The target is a bacterial 1,4-dihydroxy-2-naphthoyl-CoA synthase, an enzyme of menaquinone biosynthesis.

Target sequence, possibly a single domain: MQREGATAPAPDDPHEGIEDCMKPVIARVNGYAVGGGNHLAYFADFTIACEEHAQFAQVGPRVGSPAAGHAVAYLTHVVGAKKAKEIWMLCRRYRAQAALAMGLINAAVPHDKLDDEVDRWCAELMQRSPGCLKILKASFRTVYQPLREASRRDWVQEFAPDLYRSGEADEGKNAFLERREPDFSRFPR

Starting minibinder, 83 residues: GDDDDEVIIAELYIIDDNNEPRIVEIVLDSDINLVVTVNDDVILVVPIDDDDSILVISIDYDKGKLRLEILDVQTGRSYVLDV

Predicted complex (target, then binder):
């Protein structure tokens, strides 16, 4: 019997450290920014990606790992509701140009220019008043702060109370570890 | 309970360069640190709330190698995880 899934609380506040950090945060993405990596990428203040290699996706529903609340809904502010649901519910992968077109990232540049591009954004930020940048970053919180607080609830208990007890979350995790496709058909809807 | 509030921020499911599955967990602890574990072992602790600067978070996952780097541009301090 696997024990990990039975005790884990539902995640509902990923990367609050990034949101609450008084520093501007740039995500530099070369390769895959999937699942938790995608959370880091879209919660950062800016995202700059390798044109050739960067791919973006969510993974949770594929592997039985629940995501809920602010962590999920924040993506609506980034790409709009239709694309946010597409990314989360279908777990599709998007290359850098598609991510740029939907507003998920700020820039896609060739691999050999990626560090130069990030350095250029950092240099521009360092030339700004740090006090003004703090006020600006704090000001963007007004868009989501009340919703972030309202999303502090037990989403698993409320909407999928058997997710861990039934073995559904374990099936997703075990299928990944065993490099096979999960079979969720045996779990009730 | 509330005085030990840790939040799992992310679970990354990777296949390493030895073709072995690994689960990387990123947790925000009560002291505003990112704590990274690989298969339950704490590998990296990154303080987030620091001086006035810019943070660059590099996510480099290719060919079974995941590299996370958090760089404080002003101080030059970096925290690197290779998985």
């Amino acid at each position: 019997m696997q024990r990990e899934g039975a005790t884990a609380p539902a995640p509902d506040d990923p990367h609050e450290g990034i949101e609450d950090c008084m520093k501007p945060v740039i995500a530099r993405v070369n390769g895959y920014a999937v699942g938790g990596g995608n959370h880091l990428a879209y919660f950062a203040d800016f995202t700059i990606a390798c044109e050739e290699h960067a791919q973006f996706a969510q993974v949770g529903p594929r592997v039985g790992s629940p995501a809920a609340g602010h962590a999920v809904a924040y993506l609506t502010h980034v790409v709009g509701a239709k694309k946010a649901k597409e990314i989360w519910m279908l777990c599709r992968r998007y290359r850098a140009q598609a991510a740029l077109a939907m507003g998920l990232i700020n820039a896609a540049v060739p691999h050999d220019k990626l560090d130069d591009e990030v350095d250029r954004w950092c240099a521009e930020l360092m030339q700004r008043s740090p006090g003004c940048l703090k006020i600006l970053k704090a000001s963007f919180r007004t868009v989501y702060q009340p919703l972030r607080e309202a999303s502090r609830r037990d989403w698993v208990q409320e909407f999928a109370p058997d997710l861990y007890r039934s073995g559904e979350a374990d099936e997703g995790k075990n299928a990944f570890l065993e490099r096979r496709e999960p079979d969720f058909s045996r779990f009730p809807r | 309970g509330d005085d030990d509030d840790e939040v799992i921020i992310a679970e990354l499911y990777i296949i390493d360069d030895n073709n072995e599955p690994r689960i990387v967990e990123i947790v925000l602890d009560s002291d505003i640190n990112l704590v990274v574990t690989v298969n339950d072992d704490v590998i990296l602790v990154v303080p987030i709330d620091d001086d006035d600067s810019i943070l660059v978070i590099s996510i480099d996952y290719d060919k079974g190698k995941l590299r996370l780097e958090i760089l404080d541009v002003q101080t030059g301090r970096s925290y690197v995880l290779d998985v």

The target site comprises a largely hydrophobic strand, P24 to N30, and nearby helices and loops bearing residues such as G17, L40, M126 and F176. All structures and outcomes here are predictions, and none rests on a binding measurement. The starting binder cannot be placed reliably on the target.

Round 1 makes I14->L in binder strand 1 and S30->D in a loop, and the modelled interaction gets weaker. With no reliable placement before or after, contacts cannot explain the decline.

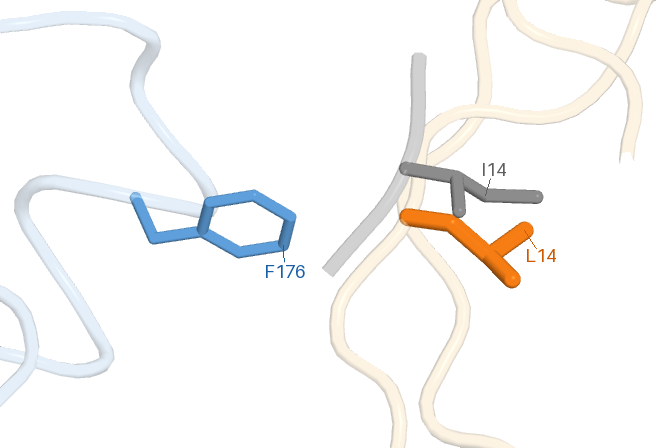
Binder I14->L with target F176, showing the old side chain in gray, the new in orange and the target in blue. The close-ups each come from a single predicted structure, whose polar contacts are dashed; the text counts only contacts that most of the models share.

Round 2 pairs I8->A in strand 1 with the loop mutation D51->L, which is predicted to be tolerated, without gain. A8 grazes target M1 and P14, and L51 forms a backbone hydrogen bond with target K23. The starting design remains the running best.

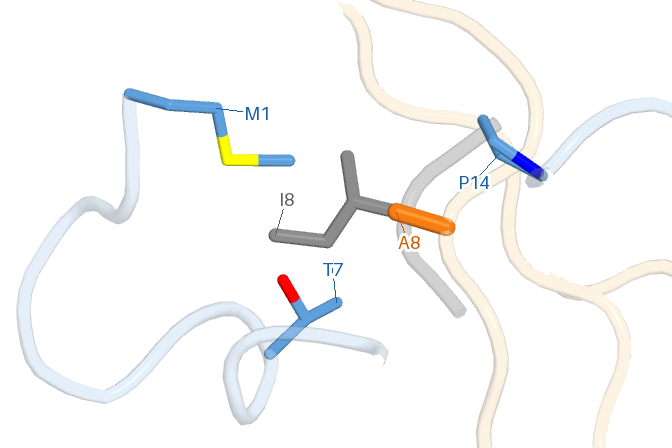
Binder I8->A with target M1, T7 and P14.

In round 3, S58->Q and Y61->I, both in strand 5, are predicted to be damaging. A polar side chain lengthens and an aromatic ring disappears, but the pose is too uncertain to interpret either change.

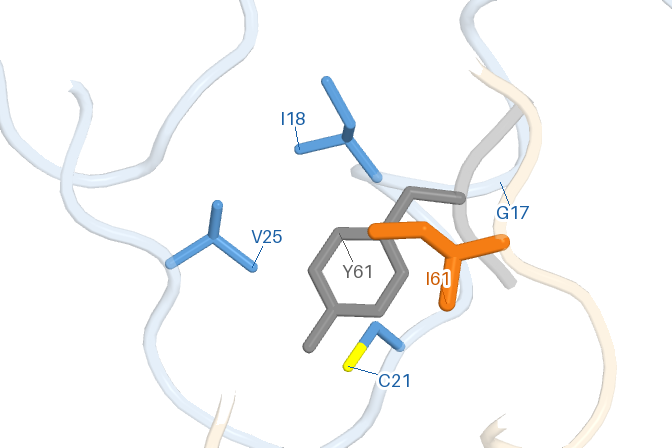
Binder Y61->I with target G17, I18, C21 and V25, the old binder superimposed on the new pose.

With Y13->W in strand 1 and I54->V in a loop, round 4 makes the modelled interaction much stronger. A defined pose emerges: W13 rests against target F176, and V54 sits among target P24, I26, L125 and M126. A broader ring and a more compact aliphatic group may suit these nonpolar surfaces, although their contributions cannot be separated. This becomes the running best.

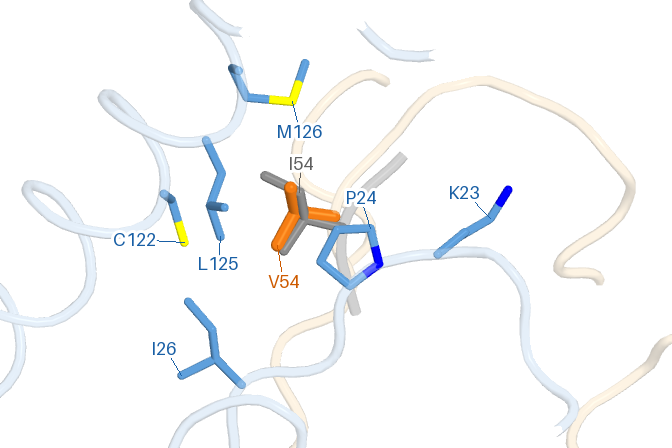
Binder I54->V with target P24, I26, L125 and M126.

Round 5 introduces I15->Y in strand 1 and V56->Y in strand 5, a pair predicted to be severely damaging. In the running best, I15 contacts target F176 and V56 contacts target V118. The variant has no dependable pose, perhaps because at least one site cannot accommodate a bulky, hydroxyl-bearing ring.

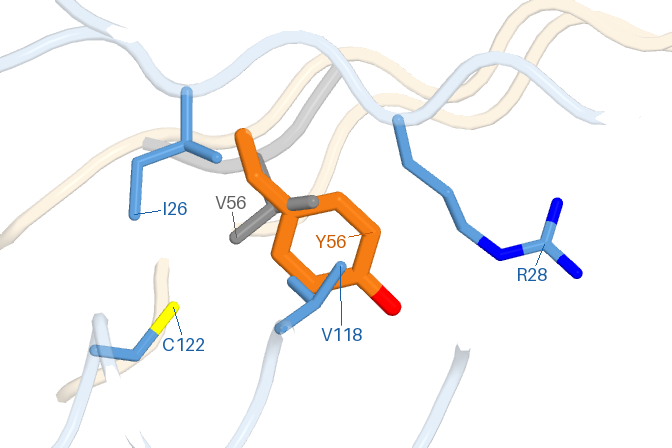
Binder V56->Y with target I26, R28, V118 and C122.

Round 6 combines V7->H in strand 1 with Y61->L, and the modelled interaction becomes far weaker. H7 hydrogen-bonds to target E16 and reaches D12, but gives up valine's contact with target G17. L61 retains packing and backbone bonding to target Y32 while losing the backbone bond to N30. These losses may outweigh new contacts elsewhere with target G36 and L40.

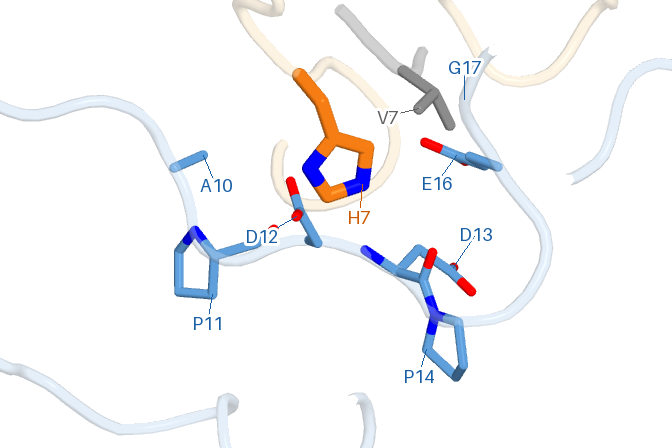
Binder V7->H with target D12, E16 and G17.

In round 7, N19->G in strand 2 and S53->G in a loop are predicted to be advantageous. Position 19 loses a backbone hydrogen bond to target R179 and only brushes L177, while packing between position 53 and target K23 fades to a light touch. Elsewhere, binder I8 gains a backbone bond to target G17, binder I59 reaches target V29 and A33, and binder W13 leaves target F176. Glycine's flexibility may let the binder settle more favorably. Both mutations are carried forward.

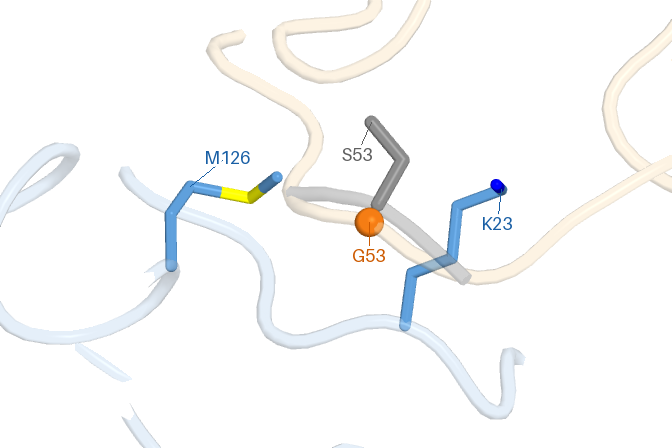
Binder S53->G with target K23 and M126.

Round 8 makes I9->L in strand 1 and the reversion V54->I; the modelled interaction gets much weaker. Position 9 trades target G17 and I18 for C21, and binder Y61 loses its backbone bond to target N30. I54 adds contacts with target P24 and C122, so wider packing there does not rescue the pair.

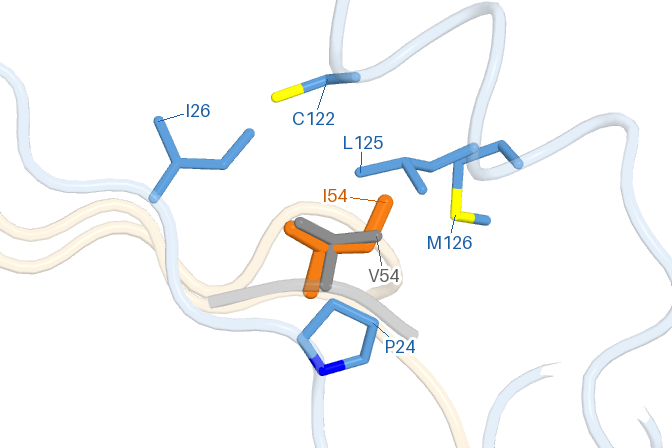
Binder V54->I with target P24, I26, C122, L125 and M126.

Round 9, with I9->N and the strand 5 mutation D62->V, weakens the modelled interaction. V62 packs against target N30, where aspartate only skimmed Y32, but N9 finds no stable partner. The pose shifts, and binder V7 and I8 release target G17. A polar amide probably replaces isoleucine poorly against target G17 and I18.

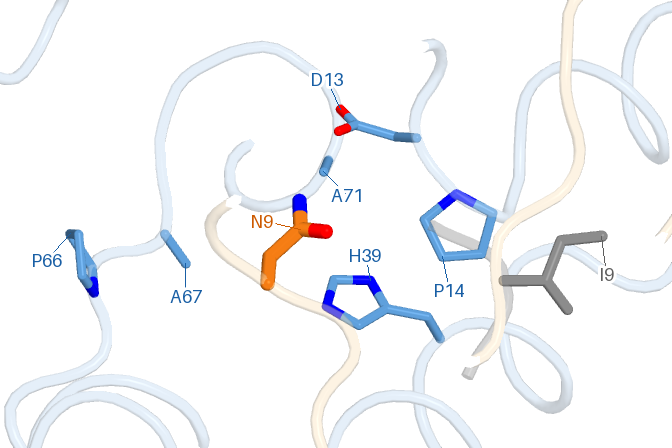
Binder I9->N with target D13, P14, H39 and P66, the old binder superimposed on the new pose.

The round 10 mutations, D17->L in a loop and D60->E in strand 5, are predicted to be highly damaging. Binder position 17 has no lasting contact in either form. E60 keeps the hydrogen bond to target N30 and adds a salt bridge to R28, yet the binder moves, losing its backbone bond to target G17 and contacts with target D20 and V29.

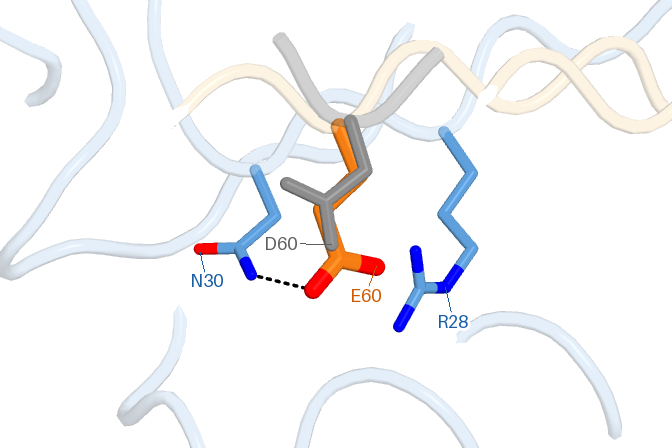
Binder D60->E with target R28 and N30.

Round 11 brings P21->R in strand 2 and V73->I in a loop, leaving the modelled interaction far weaker. I73 meets target C122 and M126 just as valine does. R21 preserves proline's contact with target L177 but brings positive charge close to target R179. Repulsion, or the loss of proline's rigidity, may underlie an accompanying shift that breaks contacts with target G17.

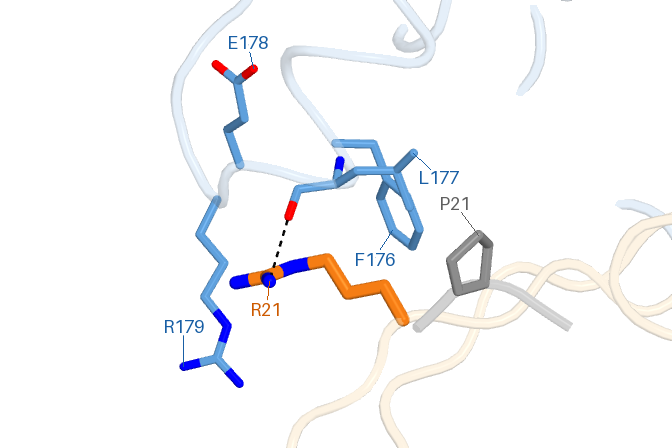
Binder P21->R with target F176, L177, E178 and R179.

In round 12, I57->W and D60->Q in strand 5 are predicted to be strongly damaging. Beforehand, I57 lies against target V25 and L40 and pairs its backbone with target I26 and R28, while D60 hydrogen-bonds to target N30. Afterwards the binder cannot be placed reliably, suggesting disrupted strand pairing.

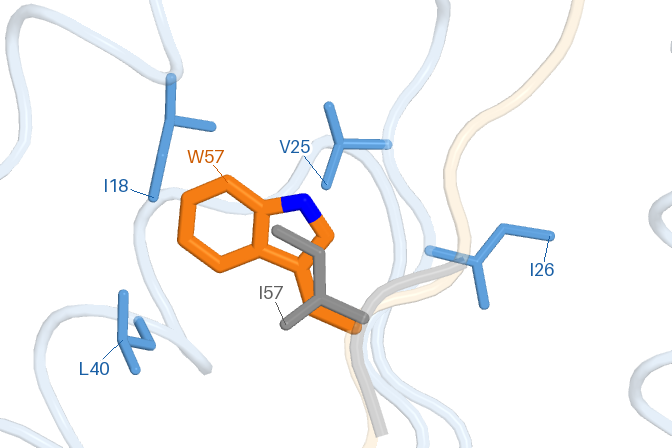
Binder I57->W with target I18, V25, I26 and L40.

Round 13 repeats I57->W, now with D17->Q, and the modelled interaction gets weaker. Binder position 17 still lacks a steady partner. W57 keeps isoleucine's contacts and adds target I18, so the ring can fit, but binder V7 and I8 lose hold of target G17. The added bulk may displace strand 1.

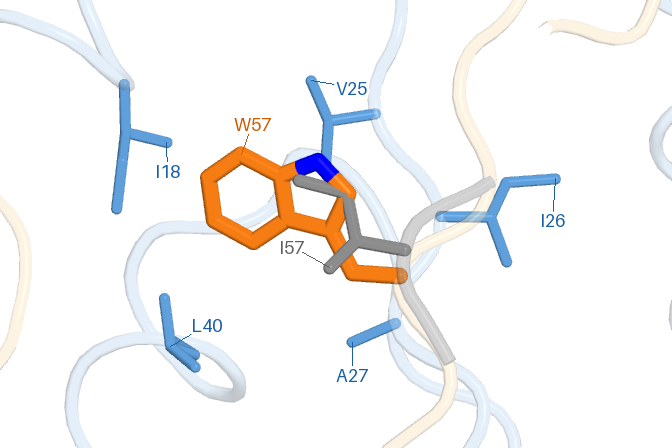
Binder I57->W with target I18, V25, I26, A27 and L40.

After D52->E in a loop and L55->F in strand 5, the modelled interaction in round 14 is much weaker. Position 52 exchanges packing against target P130 for a backbone hydrogen bond to K23. F55 maintains backbone pairing with target P24 and I26 but swaps target V25 for C21. The pose shifts and the backbone bond to target G17 disappears, possibly to accommodate the larger side chains.

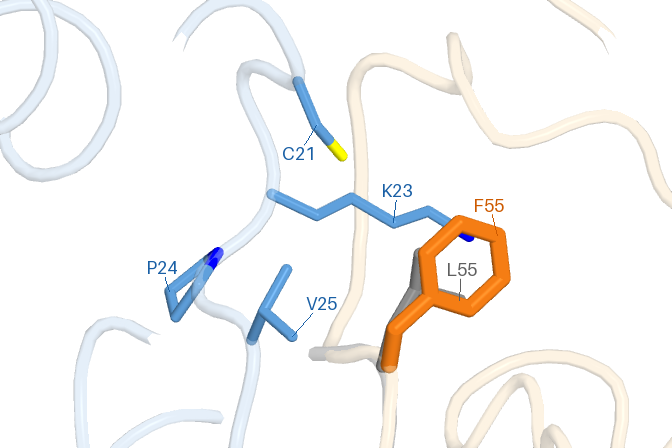
Binder L55->F with target C21, K23, P24 and V25.

Round 15 places I59->T and D62->F in strand 5, a combination predicted to be advantageous. T59 gives up packing against target V29, A33 and L40 but keeps its backbone bonds to target R28 and N30. F62 covers target N30, G31 and H53, where aspartate made only a glancing contact with Y32, and binder D60 gains a salt bridge to target R28. The new packing and charge pairing plausibly outweigh the loss. This becomes the running best.

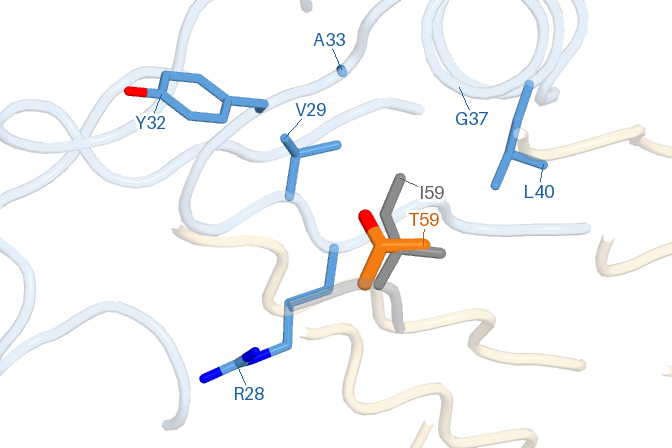
Binder I59->T with target R28, V29, A33 and L40.

Round 16 makes I9->V and D52->N, and the modelled interaction is essentially unchanged. V9, β-branched like isoleucine, still contacts target G17 and I18. N52 stays against target P130 and replaces a backbone hydrogen bond to target K23 with a hydrogen bond to K134. Neither mutation is carried forward.

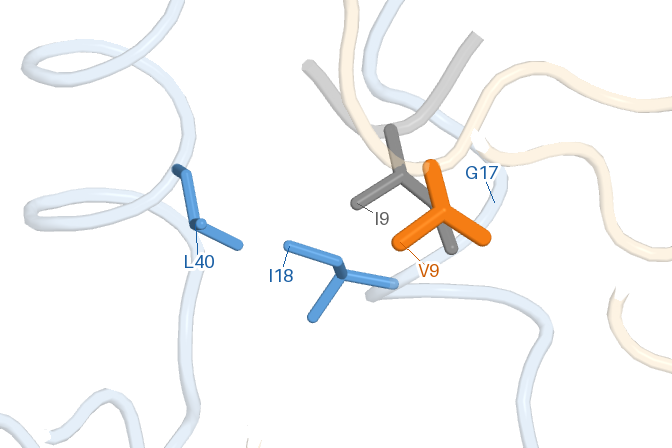
Binder I9->V with target G17, I18 and L40.

The best design overall comes from round 15 and carries Y13->W, N19->G, S53->G, I54->V, I59->T and D62->F. Its interface is confidently predicted, and its modelled interaction is far stronger than that of the starting design.

Final sequence: GDDDDEVIIAELWIIDDNGEPRIVEIVLDSDINLVVTVNDDVILVVPIDDDDGVLVISTDYFKGKLRLEILDVQTGRSYVLDV

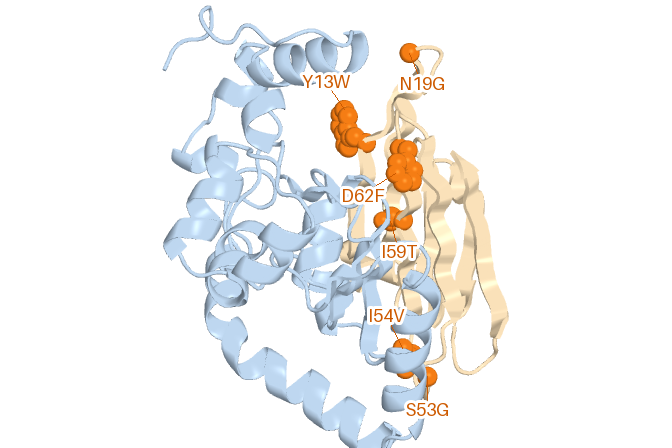
The final complex, with the target pale blue, the binder pale orange and side chains that differ from the start as orange spheres.

The predictions favor a binder that extends the target's strand through backbone hydrogen bonds from binder positions 55, 57, 59 and 61. Along this edge they favor aliphatic L55 and I57 against target V25, Y61 against target Y32, a short acidic D60 beside target R28 and N30, and aromatic F62 together with T59. Compact hydrophobic V54 and V56 suit the target patch around V118, L125 and M126. On the flanks, binder V7, the I8 backbone and a nonpolar, β-branched residue at 9 hold the region around target G17, while binder W13, I15 and P21 supply nonpolar surface for target F176 and L177. Glycines at binder positions 19 and 53 are favored as a pair.

Because every mutation has a partner, the cautions remain inferences. The predictions disfavor aromatic replacements at binder positions 15 and 55 to 57, a polar residue at 9, positive charge near target R179, and local gains that cost the backbone bonds to target G17 or N30.